Scientist: The surface this binder covers on Enterococcus precorrin-2 dehydrogenase is mostly helical, with a stretch of strand and some loops.

The target sequence is: MYPVLLDISQRKIILIGAGKIATRKVTSLLAGGGRCIQVIAPKATPEIKEFAQAGQLTYLSREYQKGDLAGFDFVFICTDDPSVNLQARKEVGSNQWVNDTTCKEHSTFCSPGVVTTKEFTYTVSSHVQDPRKTKAAKEELQAWLEGKQS

The starting design, a 65-residue minibinder, is: NHMLEKILKTLEDMEYGNTKAIEYIMYELDEEDDEDLKSLTVKTVIAKNRVADQIAIVERMIANQ

Co-folded model of the target and the binder:
């Protein structure tokens, strides 16, 4: 994968699903400057509902429907329903970036581990996309940065 | 305007502080499923984004000098 930093403040982002995985993604997207985020799922975590109540995202309490992806730049597929995931996967357009938590082979982008300082953004991504290896390497990087700046 | 630049610097320090706080809180939340950590995460992210809105206002004021 080619490493990039994206300004997502003007990008339209949709998440299909509103469980624990979707909540993790939404939190990172909002912290990373996402401003146009829509979440579609019958039920959502308290965190997603609180973000919606604070005007940070739009939550639609319903099932995914054909056509829901139209006009979005970034698509996150993160439900526990294989039939919904398959339908959304088939409907992703060639001009849309997709992160499919249920099928990594369908994903056209991923998010690295991030360590921020005042002047720099440091990122870590394992070549095999192993979250445990990424977390360990992120911890080592964080410790090294703190020791170097002391 | 030196005052606007001081305000901007102060707001940028606040936004960075929220960014580091979010990174630490989310790290702990990955280790421990805690309702207070979840609430703290949401509130800190909202706070960060509101500071970013303040920064945008000050930046426009500086650009209009």
């Amino acid at each position: 994968m080619y490493p990039v930093l994206l300004d997502i403040s003007q990008r339209k982002i949709i998440l299909i699903g509103a469980g624990k995985i979707a909540t993790r993604k939404v939190t990172s997207l909002l912290a990373g400057g996402g401003r146009c985020i829509q979440v579609i799922a019958p039920k959502a975590t308290p965190e997603i509902k609180e973000f919606a109540q604070a005007g940070q995202l739009t939550y639609l309490s319903r099932e995914y429907q054909k056509g829901d992806l139209a006009g979005f730049d970034f698509v996150f597929i993160c439900t526990d329903d294989p039939s919904v995931n398959l339908q959304a996967r088939k409907e992703v357009g060639s001009n849309q970036w997709v992160n499919d938590t249920t099928c990594k082979e369908h994903s056209t982008f991923c998010s690295p581990g991030v360590v921020t300082t005042k002047e720099f953004t440091y990122t870590v991504s394992s070549h095999v996309q192993d979250p445990r290896k990424t977390k360990a390497a992120k911890e080592e990087l964080q410790a090294w940065l703190e020791g170097k700046q002391s | 305007n030196h005052m606007l630049e001081k305000i901007l610097k102060t707001l940028e320090d606040m936004e960075y502080g929220n960014t580091k706080a979010i990174e630490y809180i989310m790290y702990e939340l990955d280790e421990e499923d805690d309702e207070d950590l979840k609430s703290l995460t949401v509130k800190t992210v909202i706070a960060k984004n509101r500071v970013a809105d303040q920064i945008a206002i000050v930046e426009r004021m500086i650009a209009n000098q």

How do they meet?

Colleague: The structures are all modelled, so every effect on binding is a prediction too. The binder's first helix lies along target T116 to K118 and reaches R24, A31, K135 and E139. Its second covers target L30, A31, R35 and the patch from E47 to Q56. Mutations refer to the binder, and each mutant is compared with the baseline, the best design so far.

Scientist: Is V42D+K48R an upgrade over the starting design?

Colleague: No, it's a large predicted downgrade. In the baseline, V42 rests against target E47, E50 and F51, and K48 against A31. The mutant has no reliable modelled placement, so its contacts are unknown. An aspartate beside glutamates could be repelled, but the two mutations can't be judged separately here.

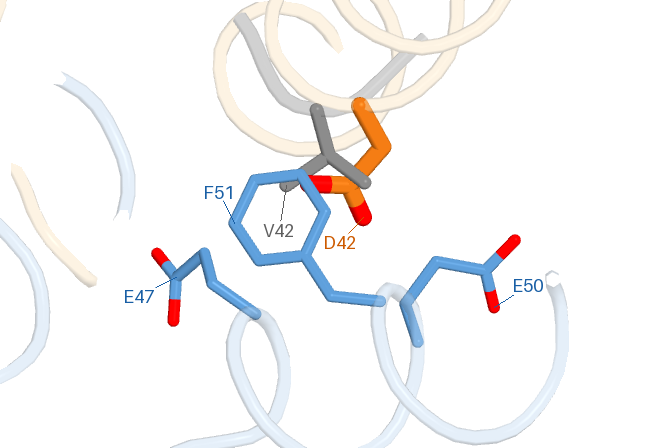
V42D beside target E47, E50 and F51, with the old side chain gray, the new one orange and target residues blue. In every panel, a dashed line is a polar contact in that particular model; the description keeps to bonds found in a majority of the models.

Scientist: Which better describes K38R+T41L, a stronger binder or a weaker one?

Colleague: A stronger one, as predicted, and it becomes the baseline. Both mutations are on the second helix. Arginine keeps the lysine's contact with target E47 and adds a salt bridge, while leucine settles against target T27, which threonine only grazed. Binder K48 trades its contact with target A31 for a hydrogen bond to that residue's backbone, and binder M26 leaves T27. Better charge pairing and fuller nonpolar contact could both help, so neither mutation gets sole credit.

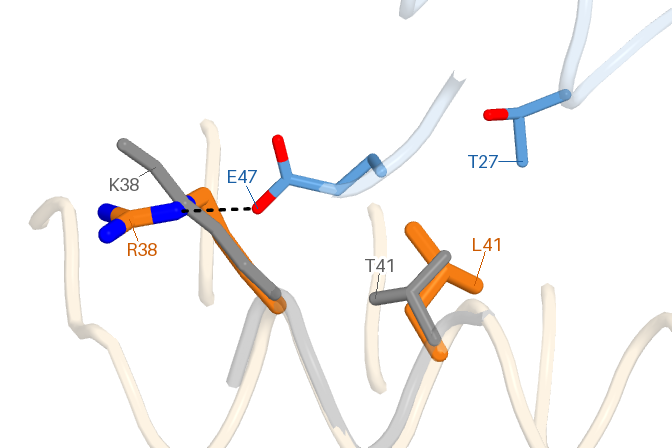
K38R+T41L with target T27 and E47.

Scientist: Is Y24R favourable or unfavourable for binding?

Colleague: Favourable in the prediction, so it's carried forward. The tyrosine, on the first helix, only brushes target Q142 and E146 in the baseline, and the arginine finds no lasting partner. The contacts don't explain the gain.

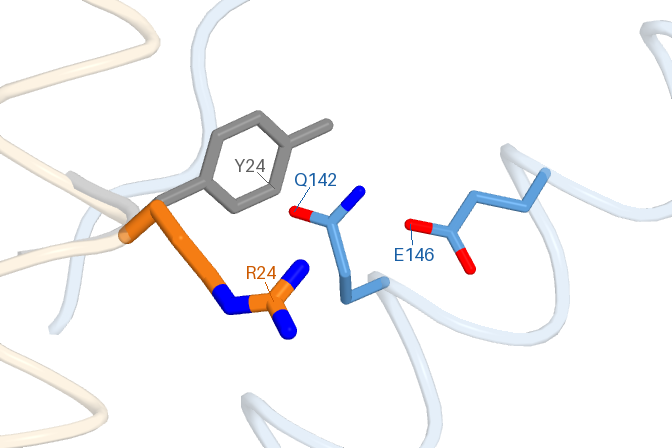
Y24R near target Q142 and E146.

Scientist: Is the binder improved by V42T?

Colleague: It appears not; predicted binding hardly changes, and valine stays. Threonine gives up target E47 but still sits against E50 and F51. It has nearly valine's size and branched shape, which may be why its hydroxyl is tolerated.

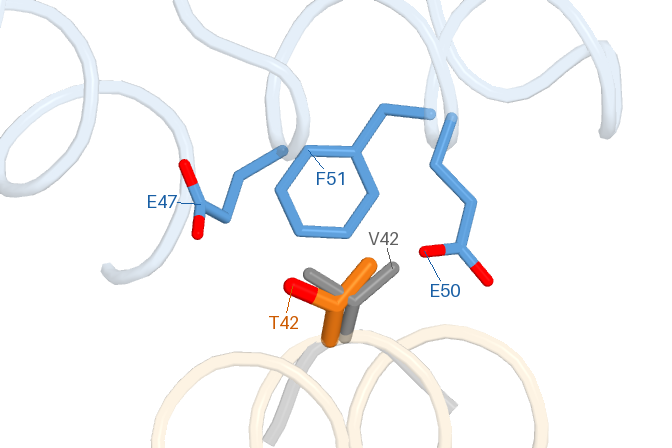
V42T with target E47, E50 and F51.

Scientist: Where does Y16F belong: stronger, weaker or no change?

Colleague: No predicted change, so it isn't kept. Either ring lies against target T116, T117 and K118 from the first helix. That suggests the tyrosine's hydroxyl adds little.

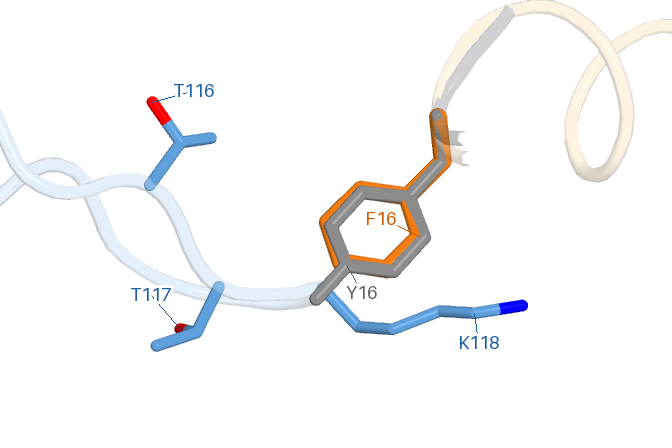
Y16F with target T116, T117 and K118.

Scientist: Does the V42Q mutant bind less or more avidly than the baseline?

Colleague: Much less avidly, by prediction. Glutamine touches target E50 and F51 but loses E47. Threonine lost that contact harmlessly, so the neighbours seem more telling: binder K43 loses its salt bridge to target E50, and binder I46 comes away from A54. The longer side chain may disturb how the second helix sits.

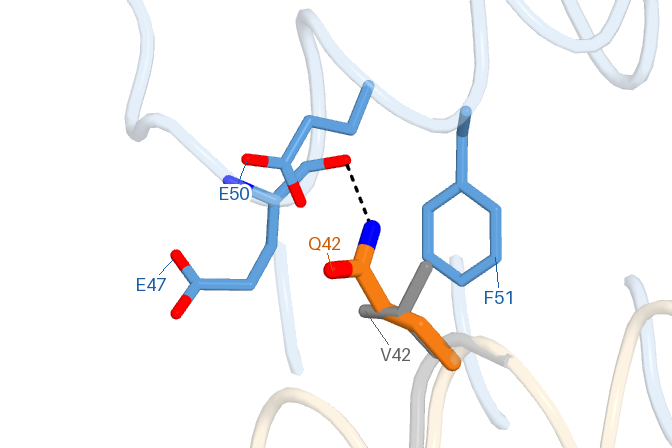
V42Q with target E47, E50 and F51.

Scientist: Is I22Y an upgrade?

Colleague: No, it's a sideways move in the prediction. From the first helix, tyrosine keeps isoleucine's contact with target A31 and adds a hydrogen bond to S28, while binder K48 leans against A31 again. A new hydrogen bond may only repay the cost of displacing water. Isoleucine stays.

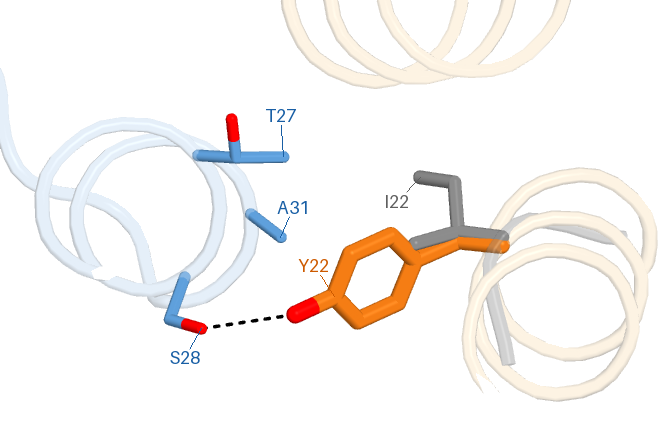
I22Y with target T27, S28 and A31.

Scientist: Would you call V42F a stronger binder or a weaker one?

Colleague: A far weaker one, as modelled. The ring touches target E50, F51 and now A54, but not E47. Binder I46 loses its own contact with A54, and the bridge from binder K43 to E50 breaks. Being nonpolar doesn't seem enough here; the bulk probably crowds its neighbours.

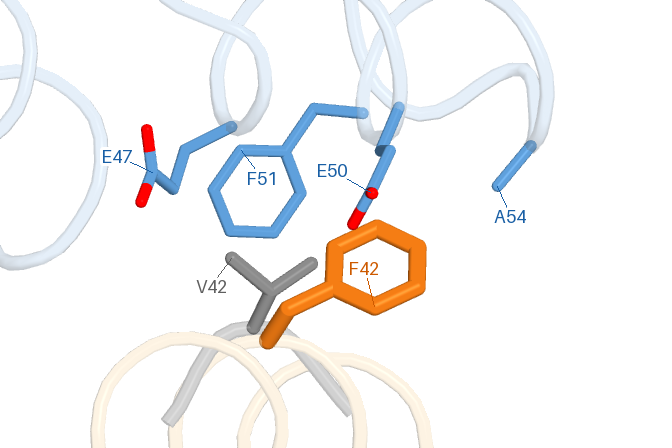
V42F with target E47, E50, F51 and A54.

Scientist: Does D30Q count as favourable or unfavourable?

Colleague: Neither; the prediction is neutral, and aspartate remains. The salt bridge from the first helix to target R24 goes, glutamine rests against target K135 instead, and binder M26 regains T27. Either the bridge is worth little or the new contacts make up for it.

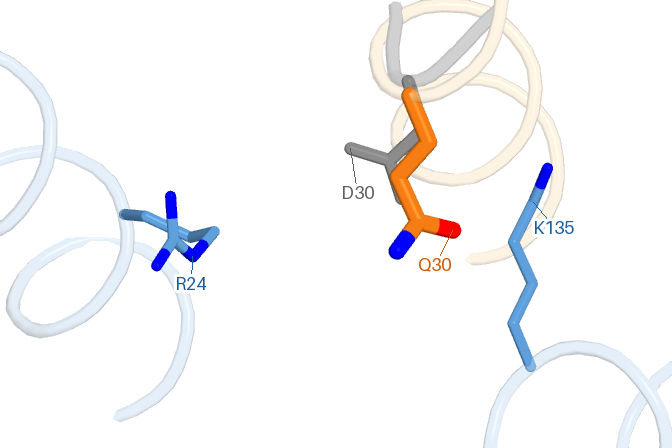
D30Q with target R24 and K135.

Scientist: Does N49L improve the binder?

Colleague: Apparently not; computed binding stays level, so it isn't adopted. On the second helix, N49 hydrogen-bonds to target Q56 and the backbone of L30, and through its own backbone to R35. Leucine replaces those bonds with nonpolar contact against L30 and Q56, while binder I46 lets go of Q56. The two ways of filling this spot seem roughly equivalent.

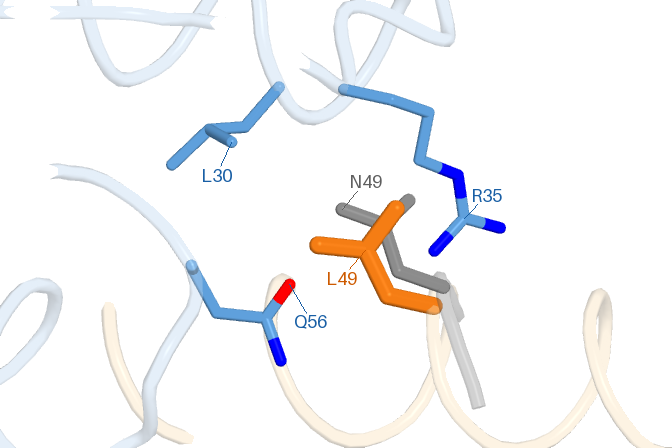
N49L with target L30, R35 and Q56.

Scientist: How would you sort M26T: stronger, weaker or unchanged?

Colleague: Unchanged, in the prediction. Methionine reaches from the first helix to target R24, whereas the shorter threonine holds no consistent contact. The methionine stays, though it appears to contribute little.

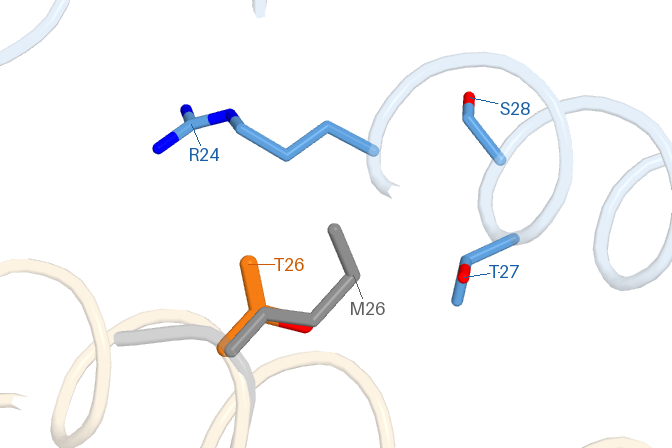
M26T near target R24, T27 and S28.

Scientist: Does V42Y bind the target less or more avidly?

Colleague: It's expected to bind far less avidly. Tyrosine meets target E50 and F51 without valine's contact to E47, and binder K43 again loses its bridge to E50. Glutamine, phenylalanine and tyrosine differ in polarity, but all are larger than valine and threonine, which points to limited room.

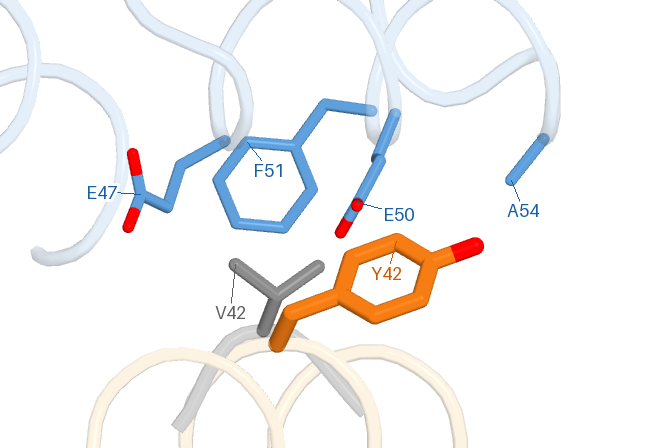
V42Y with target E47, E50, F51 and A54.

Scientist: Is E28D an upgrade over the baseline?

Colleague: Yes, it's a predicted upgrade and becomes the new baseline. This first-helix side chain shortens by one carbon and keeps its charge. Neither version stays in touch with the target, so the contacts offer no explanation.

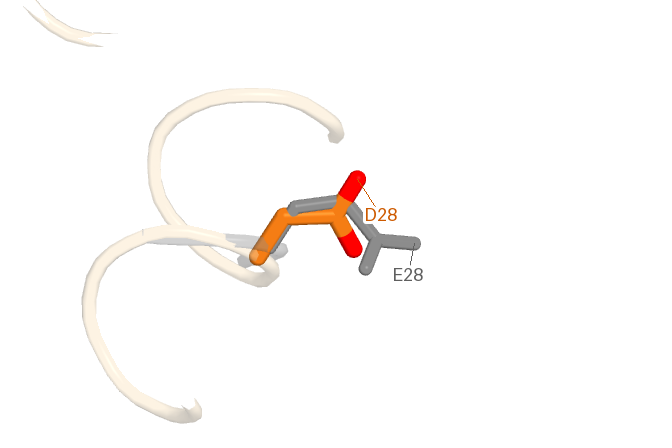
E28D, with no target residue close enough to be drawn.

Scientist: Is the R38F mutant better described as stronger or weaker?

Colleague: Much weaker, according to the prediction. Phenylalanine still touches target E47 but can't form arginine's salt bridge. Other links go too: binder M26 to target R24, K43 to E50, and K48 to the A31 backbone. A new bridge from binder D33 to target K20 doesn't make up for them. I infer that a positive side chain beside E47 helps hold the binder in position.

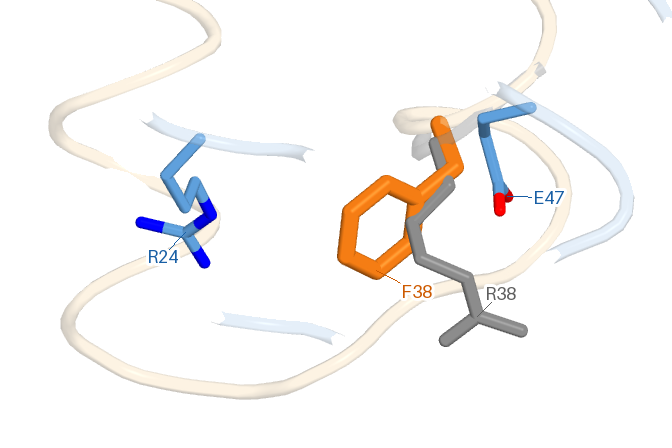
R38F with target R24 and E47.

Scientist: Is H2P+Y16F favourable or unfavourable?

Colleague: Neither; predicted binding is about the same, and the pair is set aside. Position 2, at the start of the first helix, doesn't engage the target as histidine or proline. F16 covers target T116, T117 and K118 just as tyrosine does.

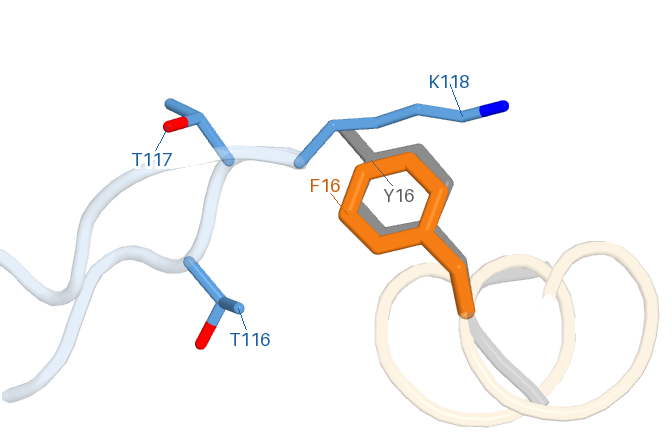
The Y16F mutation of this pair, with target T116, T117 and K118.

Scientist: Is the present baseline improved by Y16F alone?

Colleague: It appears not; the prediction stays put, as it did before E28D. The ring keeps its place along target T116 to K118 without the hydroxyl, and tyrosine is retained.

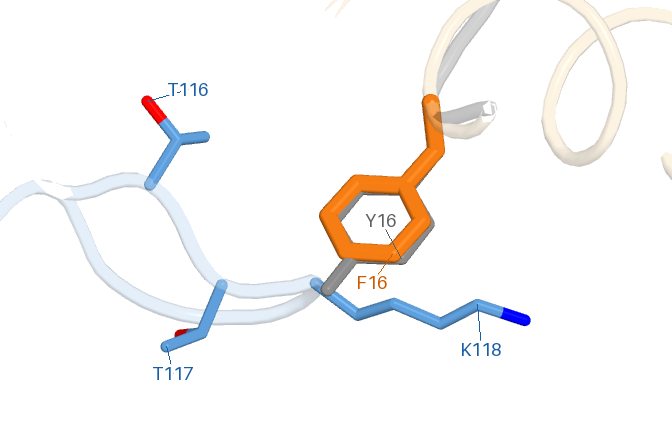
Y16F alone, with target T116, T117 and K118.

Scientist: And H2P alone: stronger, weaker or no change?

Colleague: No change is predicted, so histidine stays. Neither residue has a regular target partner. Proline disrupts the middle of a helix but is often tolerated in the first turn, which may apply here.

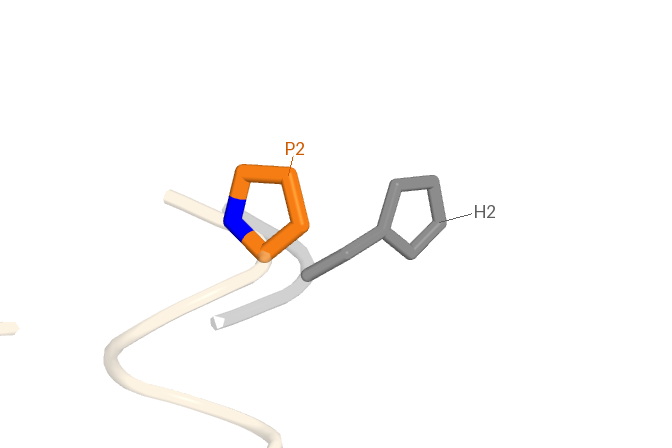
H2P, with no target residue near enough to be shown.

Scientist: Does Y16F+Y27L bind less or more avidly?

Colleague: About equally avidly, as modelled, and it isn't carried forward. F16 keeps the usual contacts with target T116 to K118. Further along the first helix, Y27 lies against target E139 and hydrogen-bonds to it, while leucine only skims K138, E139 and Q142. That loss seems tolerable.

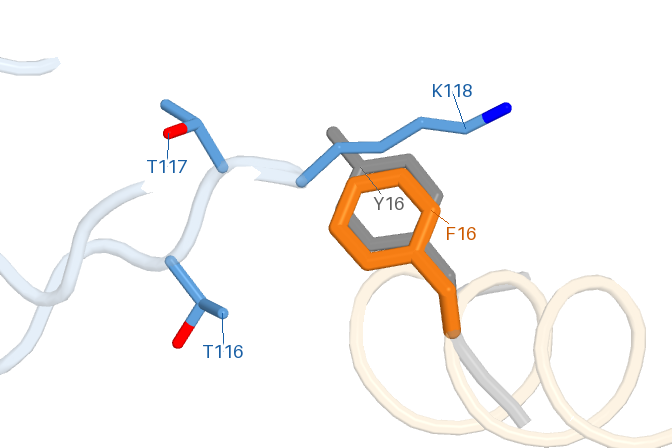
The Y16F mutation of this mutant, with target T116, T117 and K118.

Scientist: Is Y27L by itself an upgrade?

Colleague: No, it's predicted to be a sideways move, and tyrosine remains. Leucine again loses the hydrogen bond to target E139 and only grazes it and K138, while binder D30 comes to rest against target K135. With or without Y16F, that bond looks dispensable.

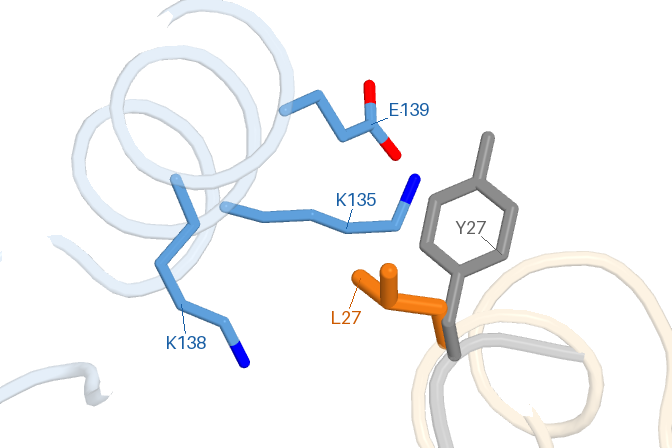
Y27L with target K135, K138 and E139.

Scientist: Which design comes out best overall?

Colleague: The one carrying Y24R+E28D+K38R+T41L. It's predicted to bind far better than the start, and its interface is modelled with confidence.

Its sequence is: NHMLEKILKTLEDMEYGNTKAIERIMYDLDEEDDEDLRSLLVKTVIAKNRVADQIAIVERMIANQ

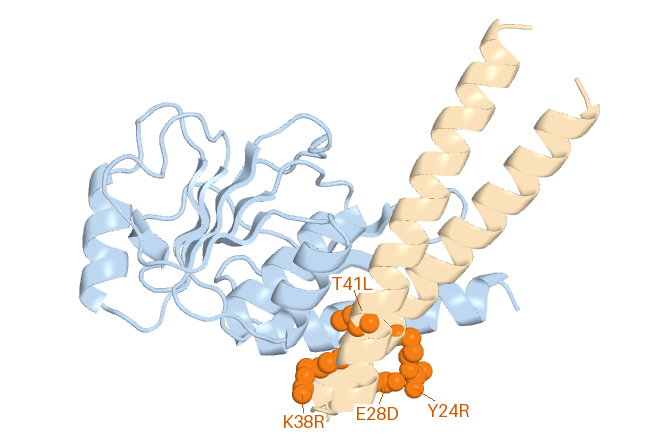
The final complex, with the target pale blue, the binder pale orange and the side chains that differ from the start as orange spheres.

Scientist: So what does this target want from a binder?

Colleague: The predictions favour a close fit of the second helix against the target's E47, E50 and F51. That means a small branched side chain, valine or threonine, at binder position 42, and a positive one at 38. Arginine there is favoured together with leucine at 41, against target T27. Around them, binder K43 pairs with target E50, V45 and I46 cover F51, and D53 pairs with R35, though none of those is varied here.

The first helix looks more forgiving. Either tyrosine or phenylalanine suits position 16, beside binder T19, K20 and E23, which all meet target T116. The substitutions at 22, 26, 27 and 30 make little predicted difference, as does leucine at 49 on the second helix. Arginine at 24 and aspartate at 28 are favoured for reasons the contacts don't reveal.

The predictions argue against larger side chains at 42, against V42D+K48R, and against swapping the charge at 38 for phenylalanine.